Shaping a nanobody against a Niastella helix-turn-helix domain

The target is an AraC/XylS-type helix-turn-helix domain from Niastella, a fold known for binding DNA. Its sequence is: MNDIQFSREDVQLFHAIRGKVEKEFKEKLPYTSLVRTFCVNDHELRHGFVHFFGQTIRDYQEELRMQYACELMQANPGMSMQEVAFEAGYNERSTFYRAFSRLRRMTPGEWKRRNIKSK

The binder is a nanobody of 116 residues, and it starts as: QVQLVESGGGLVQPGGRLRLSCAASGFTFRPPVMQWYRQSPGTERELVAAIRTFSGRTDYGDSVKGRFTISRDNAKTTVYLEMNSLKPEDTATYYCSALTGYEDYWGRGTQVTVSS

This is the structural model for those sequences.
């Protein structure tokens, strides 16, 4: 008996779901779309992703967006925060600031000052 | 090399039937999900049907539910779309797709035209 409810098919399925998140993290990726696309239900999607990867789809997506935002600021020091937020998939600068501050424990401006001025 | 080859499209009158086929080859592992999409000029690509290749579980877009059936063969190397009660609104290029994660695989598409 497997102590886990997941099969070999489930491993491949959840890797496919993670790959879609990694490819399309700048998009909305509503759960209703993912459910339909991968032919799963909402419960399977949410519980399976946490089971295999240790975090929610939304948390993973936001981490990818923050990592990309940091890369943008490093590669393009002159880019405005509005442009960084838009390129990372946020429609509003304030939403970006809240997510960034939560995940990085500082504002994007503070992060940029600490990480780009250093030589 | 991965290949997805669609066939079975054509011209049909309203109320007619068509069966599309998608032959899949070259995958190292069976893709967990295979799908049919369609696209008309000037519109966004629309998911028509999906099938879990191991379990056979299916799902459908609202506009085709009850009229279209996705299925697979016993070897699970070919996926079909049986289209019944066809309407002019079903006119589109139909694409087979396979989801593996980091790479989206698409066929070249097959044209379905529903016209009097």
């Amino acid at each position: 008996m497997n102590d886990i409810q997941f099969s070999r098919e489930d491993v491949q399925l959840f890797h496919a779901i993670r790959g879609k998140v990694e490819k399309e993290f700048k998009e909305k990726l509503p759960y209703t779309s993912l459910v339909r696309t991968f032919c799963v239900n909402d419960h399977e999607l949410r519980h399976g992703f946490v089971h295999f990867f240790g975090q929610t789809i939304r948390d993973y997506q936001e981490e990818l967006r923050m990592q990309y935002a940091c890369e943008l600021m490093q590669a393009n020091p002159g880019m405005s925060m509005q442009e960084v937020a838009f390129e990372a998939g946020y429609n509003e600068r304030s939403t970006f600031y809240r997510a960034f501050s939560r995940l990085r424990r500082m504002t994007p401006g503070e992060w940029k000052r600490r990480n780009i001025k250093s030589k | 090399q991965v290949q997805l080859v669609e066939s079975g499209g054509g011209l049909v009158q309203p109320g007619g039937r068509l069966r599309l086929s998608c032959a899949a080859s070259g995958f190292t592992f069976r893709p967990p999900v295979m799908q049919w999409y369609r696209q008309s000029p000037g519109t966004e690509r629309e998911l028509v049907a999906a099938i879990r290749t191991f379990s056979g579980r299916t799902d459908y877009g609202d506009s085709v539910k009850g009229r279209f059936t996705i299925s697979r063969d016993n070897a699970k190397t070919t996926v079909y779309l049986e289209m019944n009660s066809l309407k002019p609104e079903d006119t589109a290029t139909y694409y087979c797709s396979a989801l593996t994660g980091y790479e989206d695989y698409w066929g070249r598409g097959t044209q379905v035209t529903v016209s009097s």

Residues are numbered sequentially along each chain, not by an antibody scheme. The site on the target spans a helical stretch from E9 to K23 and a second patch from R36 to E44, where C39, V40 and N41 form a loop. The nanobody approaches it with its three binding loops, CDR1, CDR2 and CDR3, and a little of its framework.

Every structure and outcome here reflects a computer model's view of the interface, and none is a laboratory measurement. Each trial edits the nanobody and is compared with the parent sequence, the best design up to that point.

What does T100Q, in CDR3, do? It is predicted to strengthen binding. The threonine only grazes the target's A16, and the longer glutamine finds no lasting partner. Elsewhere, the binder's D59 comes to rest against the target's R36. That may account for the gain, though the contacts do not show how the edit brings it about. Q100 enters the parent sequence.

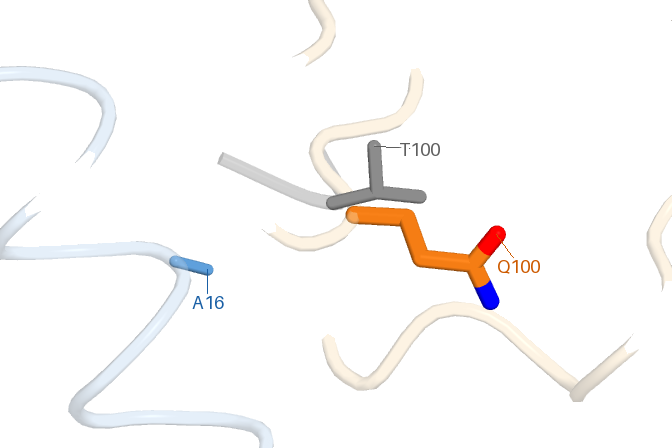
T100Q near the target's A16, with the old side chain in gray, the new one in orange and target residues in blue. Each close-up shows one of several predicted models, with close polar atoms joined by dashes; the text follows the consensus of the predictions, so the two can differ.

How does the neighboring edit G101S fare? It is predicted to destabilize the complex severely. The glycine skims the target's H15, A16 and G19, whereas with serine the model cannot place the nanobody reliably. Glycine has no side chain and permits unusual backbone angles, so the loop may need either its small size or its flexibility.

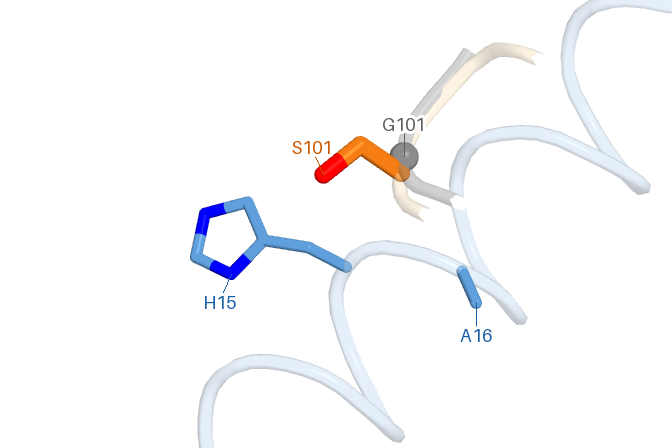
G101S beside the target's H15 and A16.

What about Q35L, at the end of CDR1? The predicted effect is strongly negative. The glutamine donates a hydrogen bond to the backbone of the target's T37, which leucine's hydrocarbon side chain cannot do, and the variant has no dependable binding position. In this parent sequence, that bond may be an important anchor.

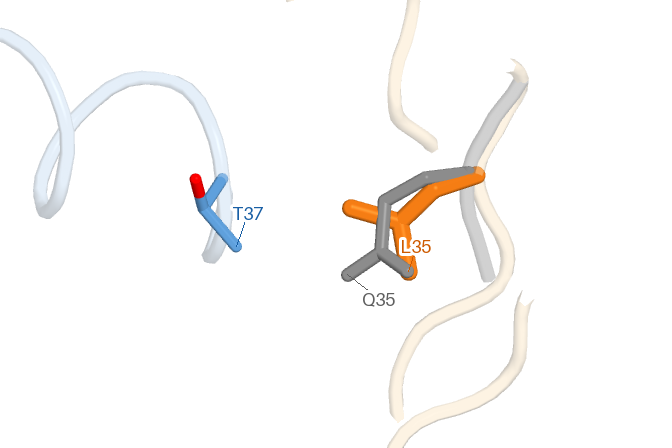
Q35L near the target's T37, with the variant laid onto the earlier design's pose.

What follows from E103Y, in CDR3? Predicted binding weakens sharply, and the arrangement of the complex becomes uncertain. The glutamate has only a glancing contact with the target's K23. Losing a negative charge near that lysine could matter, as could the bulk of the ring, but so faint a contact explains little.

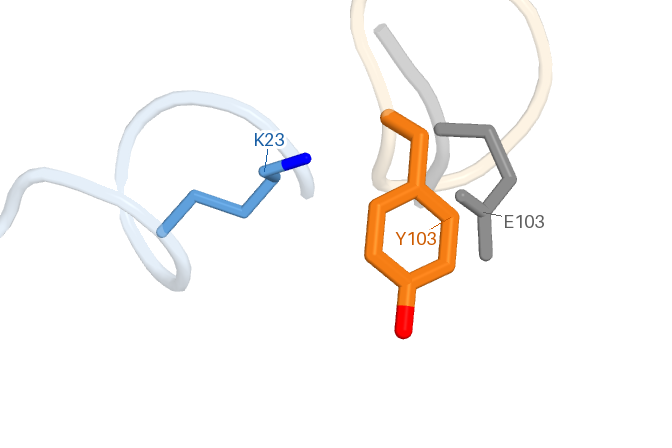
E103Y near the target's K23, overlaid on the earlier design's pose.

And R52N, in CDR2? It is predicted to diminish binding greatly. The arginine forms a salt bridge with the target's D10, lies against L13 and C39, and hydrogen-bonds to the C39 backbone. With asparagine, no trustworthy complex emerges. Being short and neutral, it probably cannot span both parts of the site.

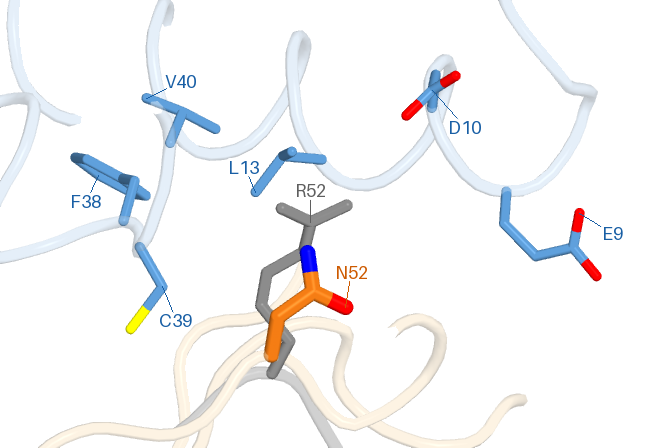
R52N among the target's D10, L13 and C39.

What happens when Q35L is combined with the CDR2 edits T58W and D59S? Together they are predicted to stabilize the complex. L35 trades the hydrogen bond for packing against the target's T37. S59 keeps the aspartate's contact with the target's R36 and adds a hydrogen bond to its backbone, while W58, like the threonine before it, only brushes C39. The binder's R52 shifts from the target's L13 to F38, and its R57 loses touch with V40.

The new backbone bond may make up for the one given up at position 35, but no single edit can take the credit. All three are carried forward, including a leucine that fares badly alone.

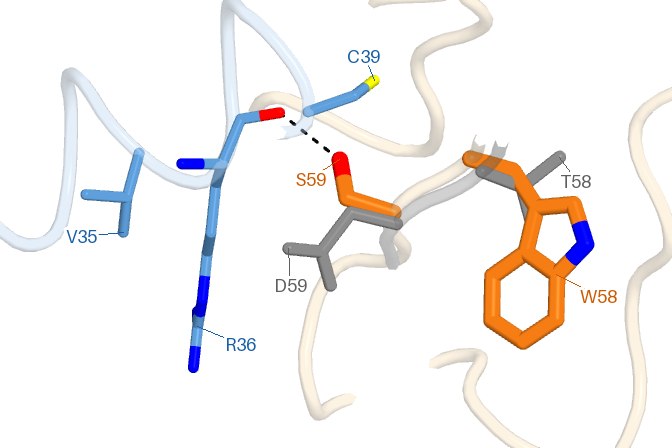
D59S and T58W near the target's V35, R36 and C39.

Where do L35V, R57P and G101N lead, with one edit in each CDR? They are predicted to weaken binding drastically, leaving no well-defined complex. Valine may fall short of the target's T37. Proline cannot reproduce R57's salt bridge to the target's E44 or its side-chain hydrogen bonding, and R57 is bonded to the C39 backbone. Asparagine again replaces the glycine beside the target's helix. Any of these could be responsible.

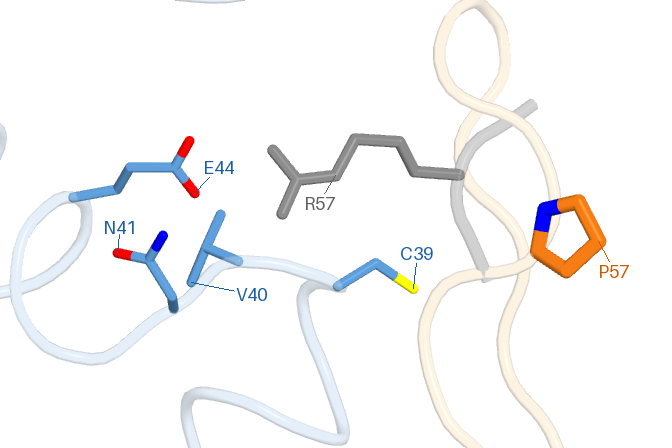
R57P near the target's C39, V40, N41 and E44, laid onto the earlier design's pose.

What does reversing a charge with R52E do? The predicted effect is very negative, and the nanobody's placement is unresolved. In this parent sequence, the arginine pairs with the target's E9, touches F38 and C39, and bonds to the C39 backbone. Glutamate cannot donate that hydrogen bond and would likely be repelled by E9 and D10.

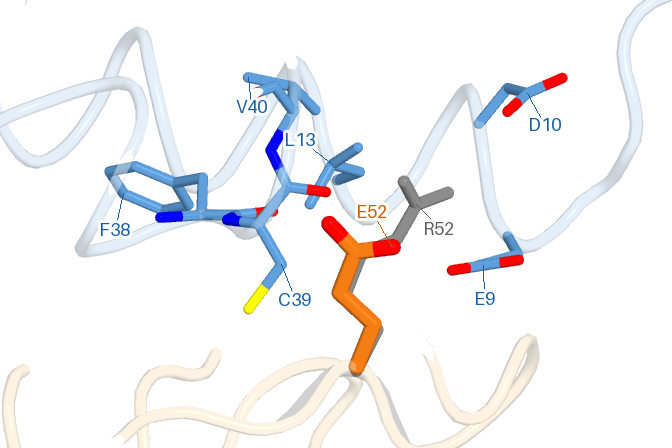
R52E amid the target's E9, D10, F38 and C39, overlaid on the earlier design's pose.

What comes of Q100T, which restores the starting residue? It is predicted to boost binding. The threonine grazes the target's A16 again, and the binder's G101 gains a backbone hydrogen bond to the target's K23. The binder's R52 moves from F38 back to L13, while its Y102 leaves the target's G19 and E22. CDR3 appears to settle differently, and the preferred residue at position 100 evidently depends on the rest of the nanobody. T100 is kept.

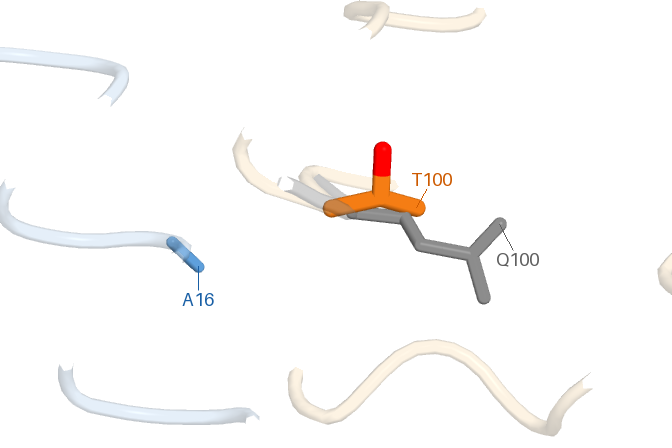
Q100T beside the target's A16.

How do P32Q in CDR1, and I51T and S59D in CDR2, fare together? They are predicted to destabilize the complex badly, and the model settles on no clear arrangement. The proline nestles against the target's Q12 and L13, and the serine bonds to the backbone of its R36, so both contacts are at risk. I51 hardly meets the target's C39, but it may support its own loop. The individual effects cannot be separated.

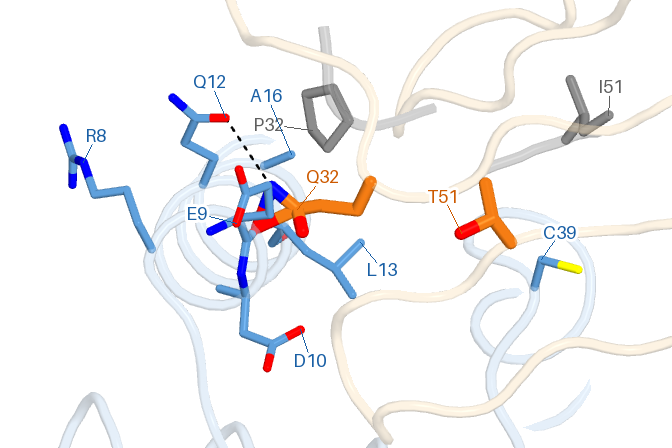
P32Q and I51T near the target's Q12, L13 and C39.

What about R52K, which keeps the positive charge? It is predicted to diminish binding, though less than the earlier replacements at this position. Lysine still touches the target's C39 but loses the E9 salt bridge, the L13 contact and the backbone hydrogen bond. The binder's R57 regains the target's V40, which does not make up the difference. Charge alone seems insufficient, perhaps because arginine's broad, flat tip can bond in several directions at once.

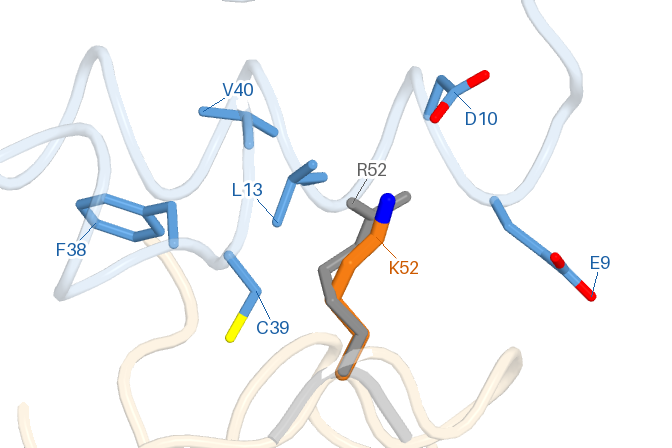
R52K among the target's E9, L13 and C39.

What is the effect of A50G, in CDR2? Binding is predicted to weaken. The alanine lightly meets the target's R36, T37 and C39, whereas glycine stays near only C39. The binder's R52 also loses its hydrogen bond to the C39 backbone, suggesting that a single methyl group helps hold this region in register.

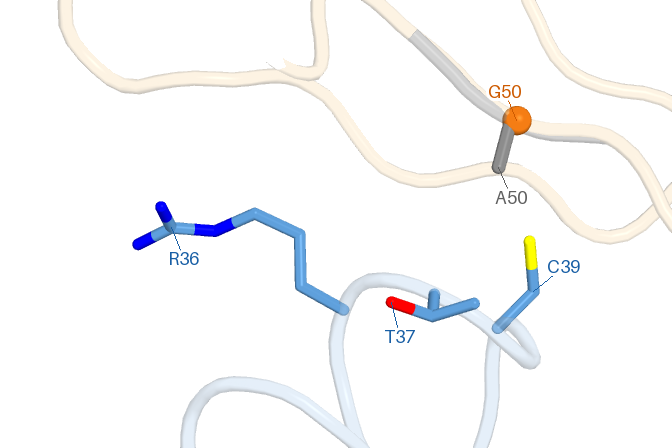
A50G near the target's R36, T37 and C39.

What results from F54W in CDR2, with L99G and Y102H in CDR3? The predicted effect is heavily negative, with no reliable fit. In the parent sequence, F54 leans on the target's E9, L99 covers F38, and Y102 just reaches K23. Stripping the leucine from an aromatic partner is a plausible cause, though the larger tryptophan or the histidine may also contribute.

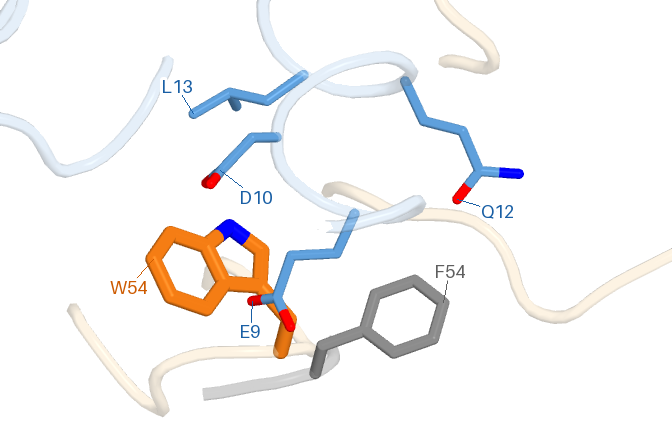
F54W near the target's E9, D10, Q12 and L13, laid onto the earlier design's pose.

And V33F, in CDR1? It is predicted to destabilize the complex markedly. Valine touches the target's F38, and phenylalanine extends this contact to L13 and A16. However, the binder's P32 and R52 both lose L13. The ring seems to crowd out its neighbors, a cost that outweighs its wider reach and the easing of a like-charge approach between the binder's D104 and the target's E24.

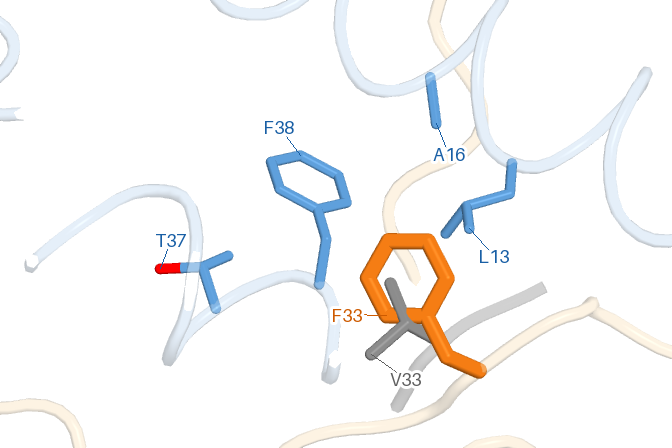
V33F among the target's L13, A16, T37 and F38.

How do L35E, I51V and L99S, one in each CDR, turn out? They are predicted to diminish binding steeply, and the complex loses definition. The leucines that meet the target's T37 and F38 become charged and polar, respectively, which probably spoils that nonpolar packing. Trimming I51 near the target's C39 looks milder, but its effect is not isolated.

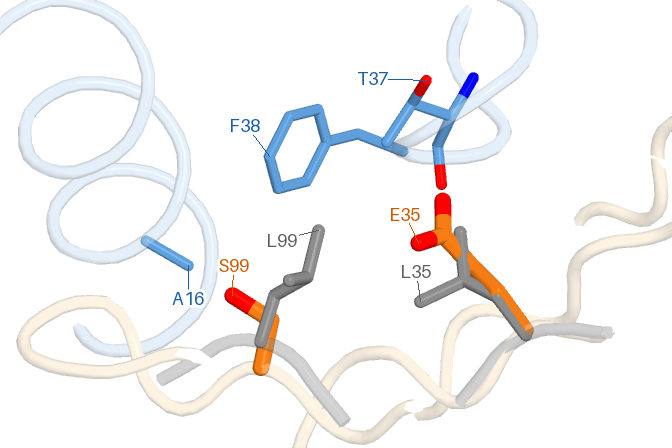
L99S and L35E near the target's A16, T37 and F38, overlaid on the earlier design's pose.

What do L35F, S59D and the CDR3 edit D104P bring? Predicted binding weakens greatly, and no convincing placement is found. Phenylalanine may be too bulky against the target's T37, and aspartate displaces the serine that bonds to the R36 backbone. Proline removes D104's salt bridge with the target's K23 and constrains the loop, although it also removes an acid from near E24. The cause could lie with any of them.

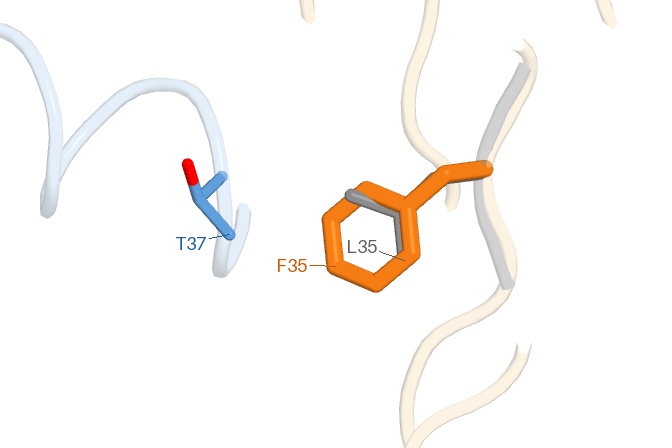
L35F beside the target's T37, laid onto the earlier design's pose.

What does R52L do? It is predicted to destabilize the complex profoundly, leaving the nanobody's position in doubt. Leucine might suit the target's L13 and C39, but its side chain offers neither a salt bridge to E9 nor a hydrogen bond to the C39 backbone. As with the other replacements, the missing polar links are a likely reason.

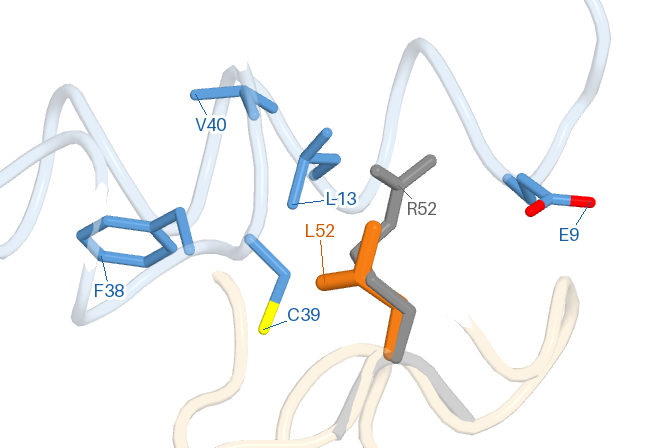
R52L amid the target's E9, L13, F38 and C39, overlaid on the earlier design's pose.

What about Y102E, in CDR3? It is predicted to leave binding about the same. The tyrosine has only a faint contact with the target's K23, and the glutamate variant makes a backbone hydrogen bond to that lysine but no salt bridge. The side chain here seems to matter little, and the parent sequence stays as it is.

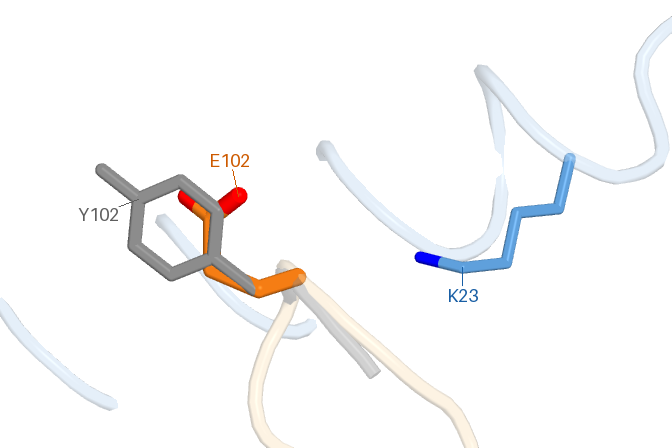
Y102E beside the target's K23.

The best design overall differs from the start by Q35L, T58W and D59S, with position 100 back at threonine. It is predicted to bind far more strongly than the starting nanobody, and its interface is modelled with confidence. Its sequence is: QVQLVESGGGLVQPGGRLRLSCAASGFTFRPPVMLWYRQSPGTERELVAAIRTFSGRWSYGDSVKGRFTISRDNAKTTVYLEMNSLKPEDTATYYCSALTGYEDYWGRGTQVTVSS

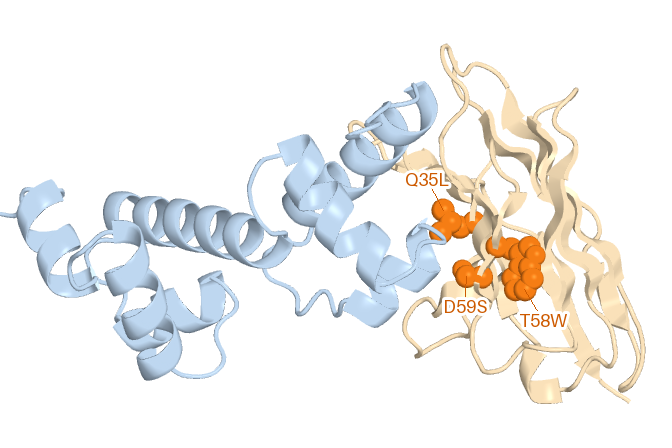
The final complex, with the target in pale blue, the binder in pale orange and the side chains that differ from the start as orange spheres.

What does this target want from a binder? Most clearly, the predictions favor arginine at binder position 52, linking the target's E9, L13 and C39 backbone. Lysine, asparagine, glutamate and leucine all do worse. In the favored design, the binder's R57 also bonds to the C39 backbone and pairs with the target's E44. The target's R36 is met by the binder's L47, S59 and a salt bridge from D62, and its K23 by D104 and the backbone of G101.

Among these polar links, the predictions favor modestly sized nonpolar side chains: binder P32 against the target's Q12 and L13, V33 and L99 against F38, and L35 against T37, with the larger F54 beside E9. L35 is favored only alongside W58 and S59, and the case for P32, F54, R57, L99 and D104 rests on their contacts and on combined edits. The predictions argue against a bulky ring at binder position 33, stripping A50 to glycine, replacing G101 or putting tyrosine at 103. They also favor judging each edit in context, since the same residue can help one parent sequence and hinder another.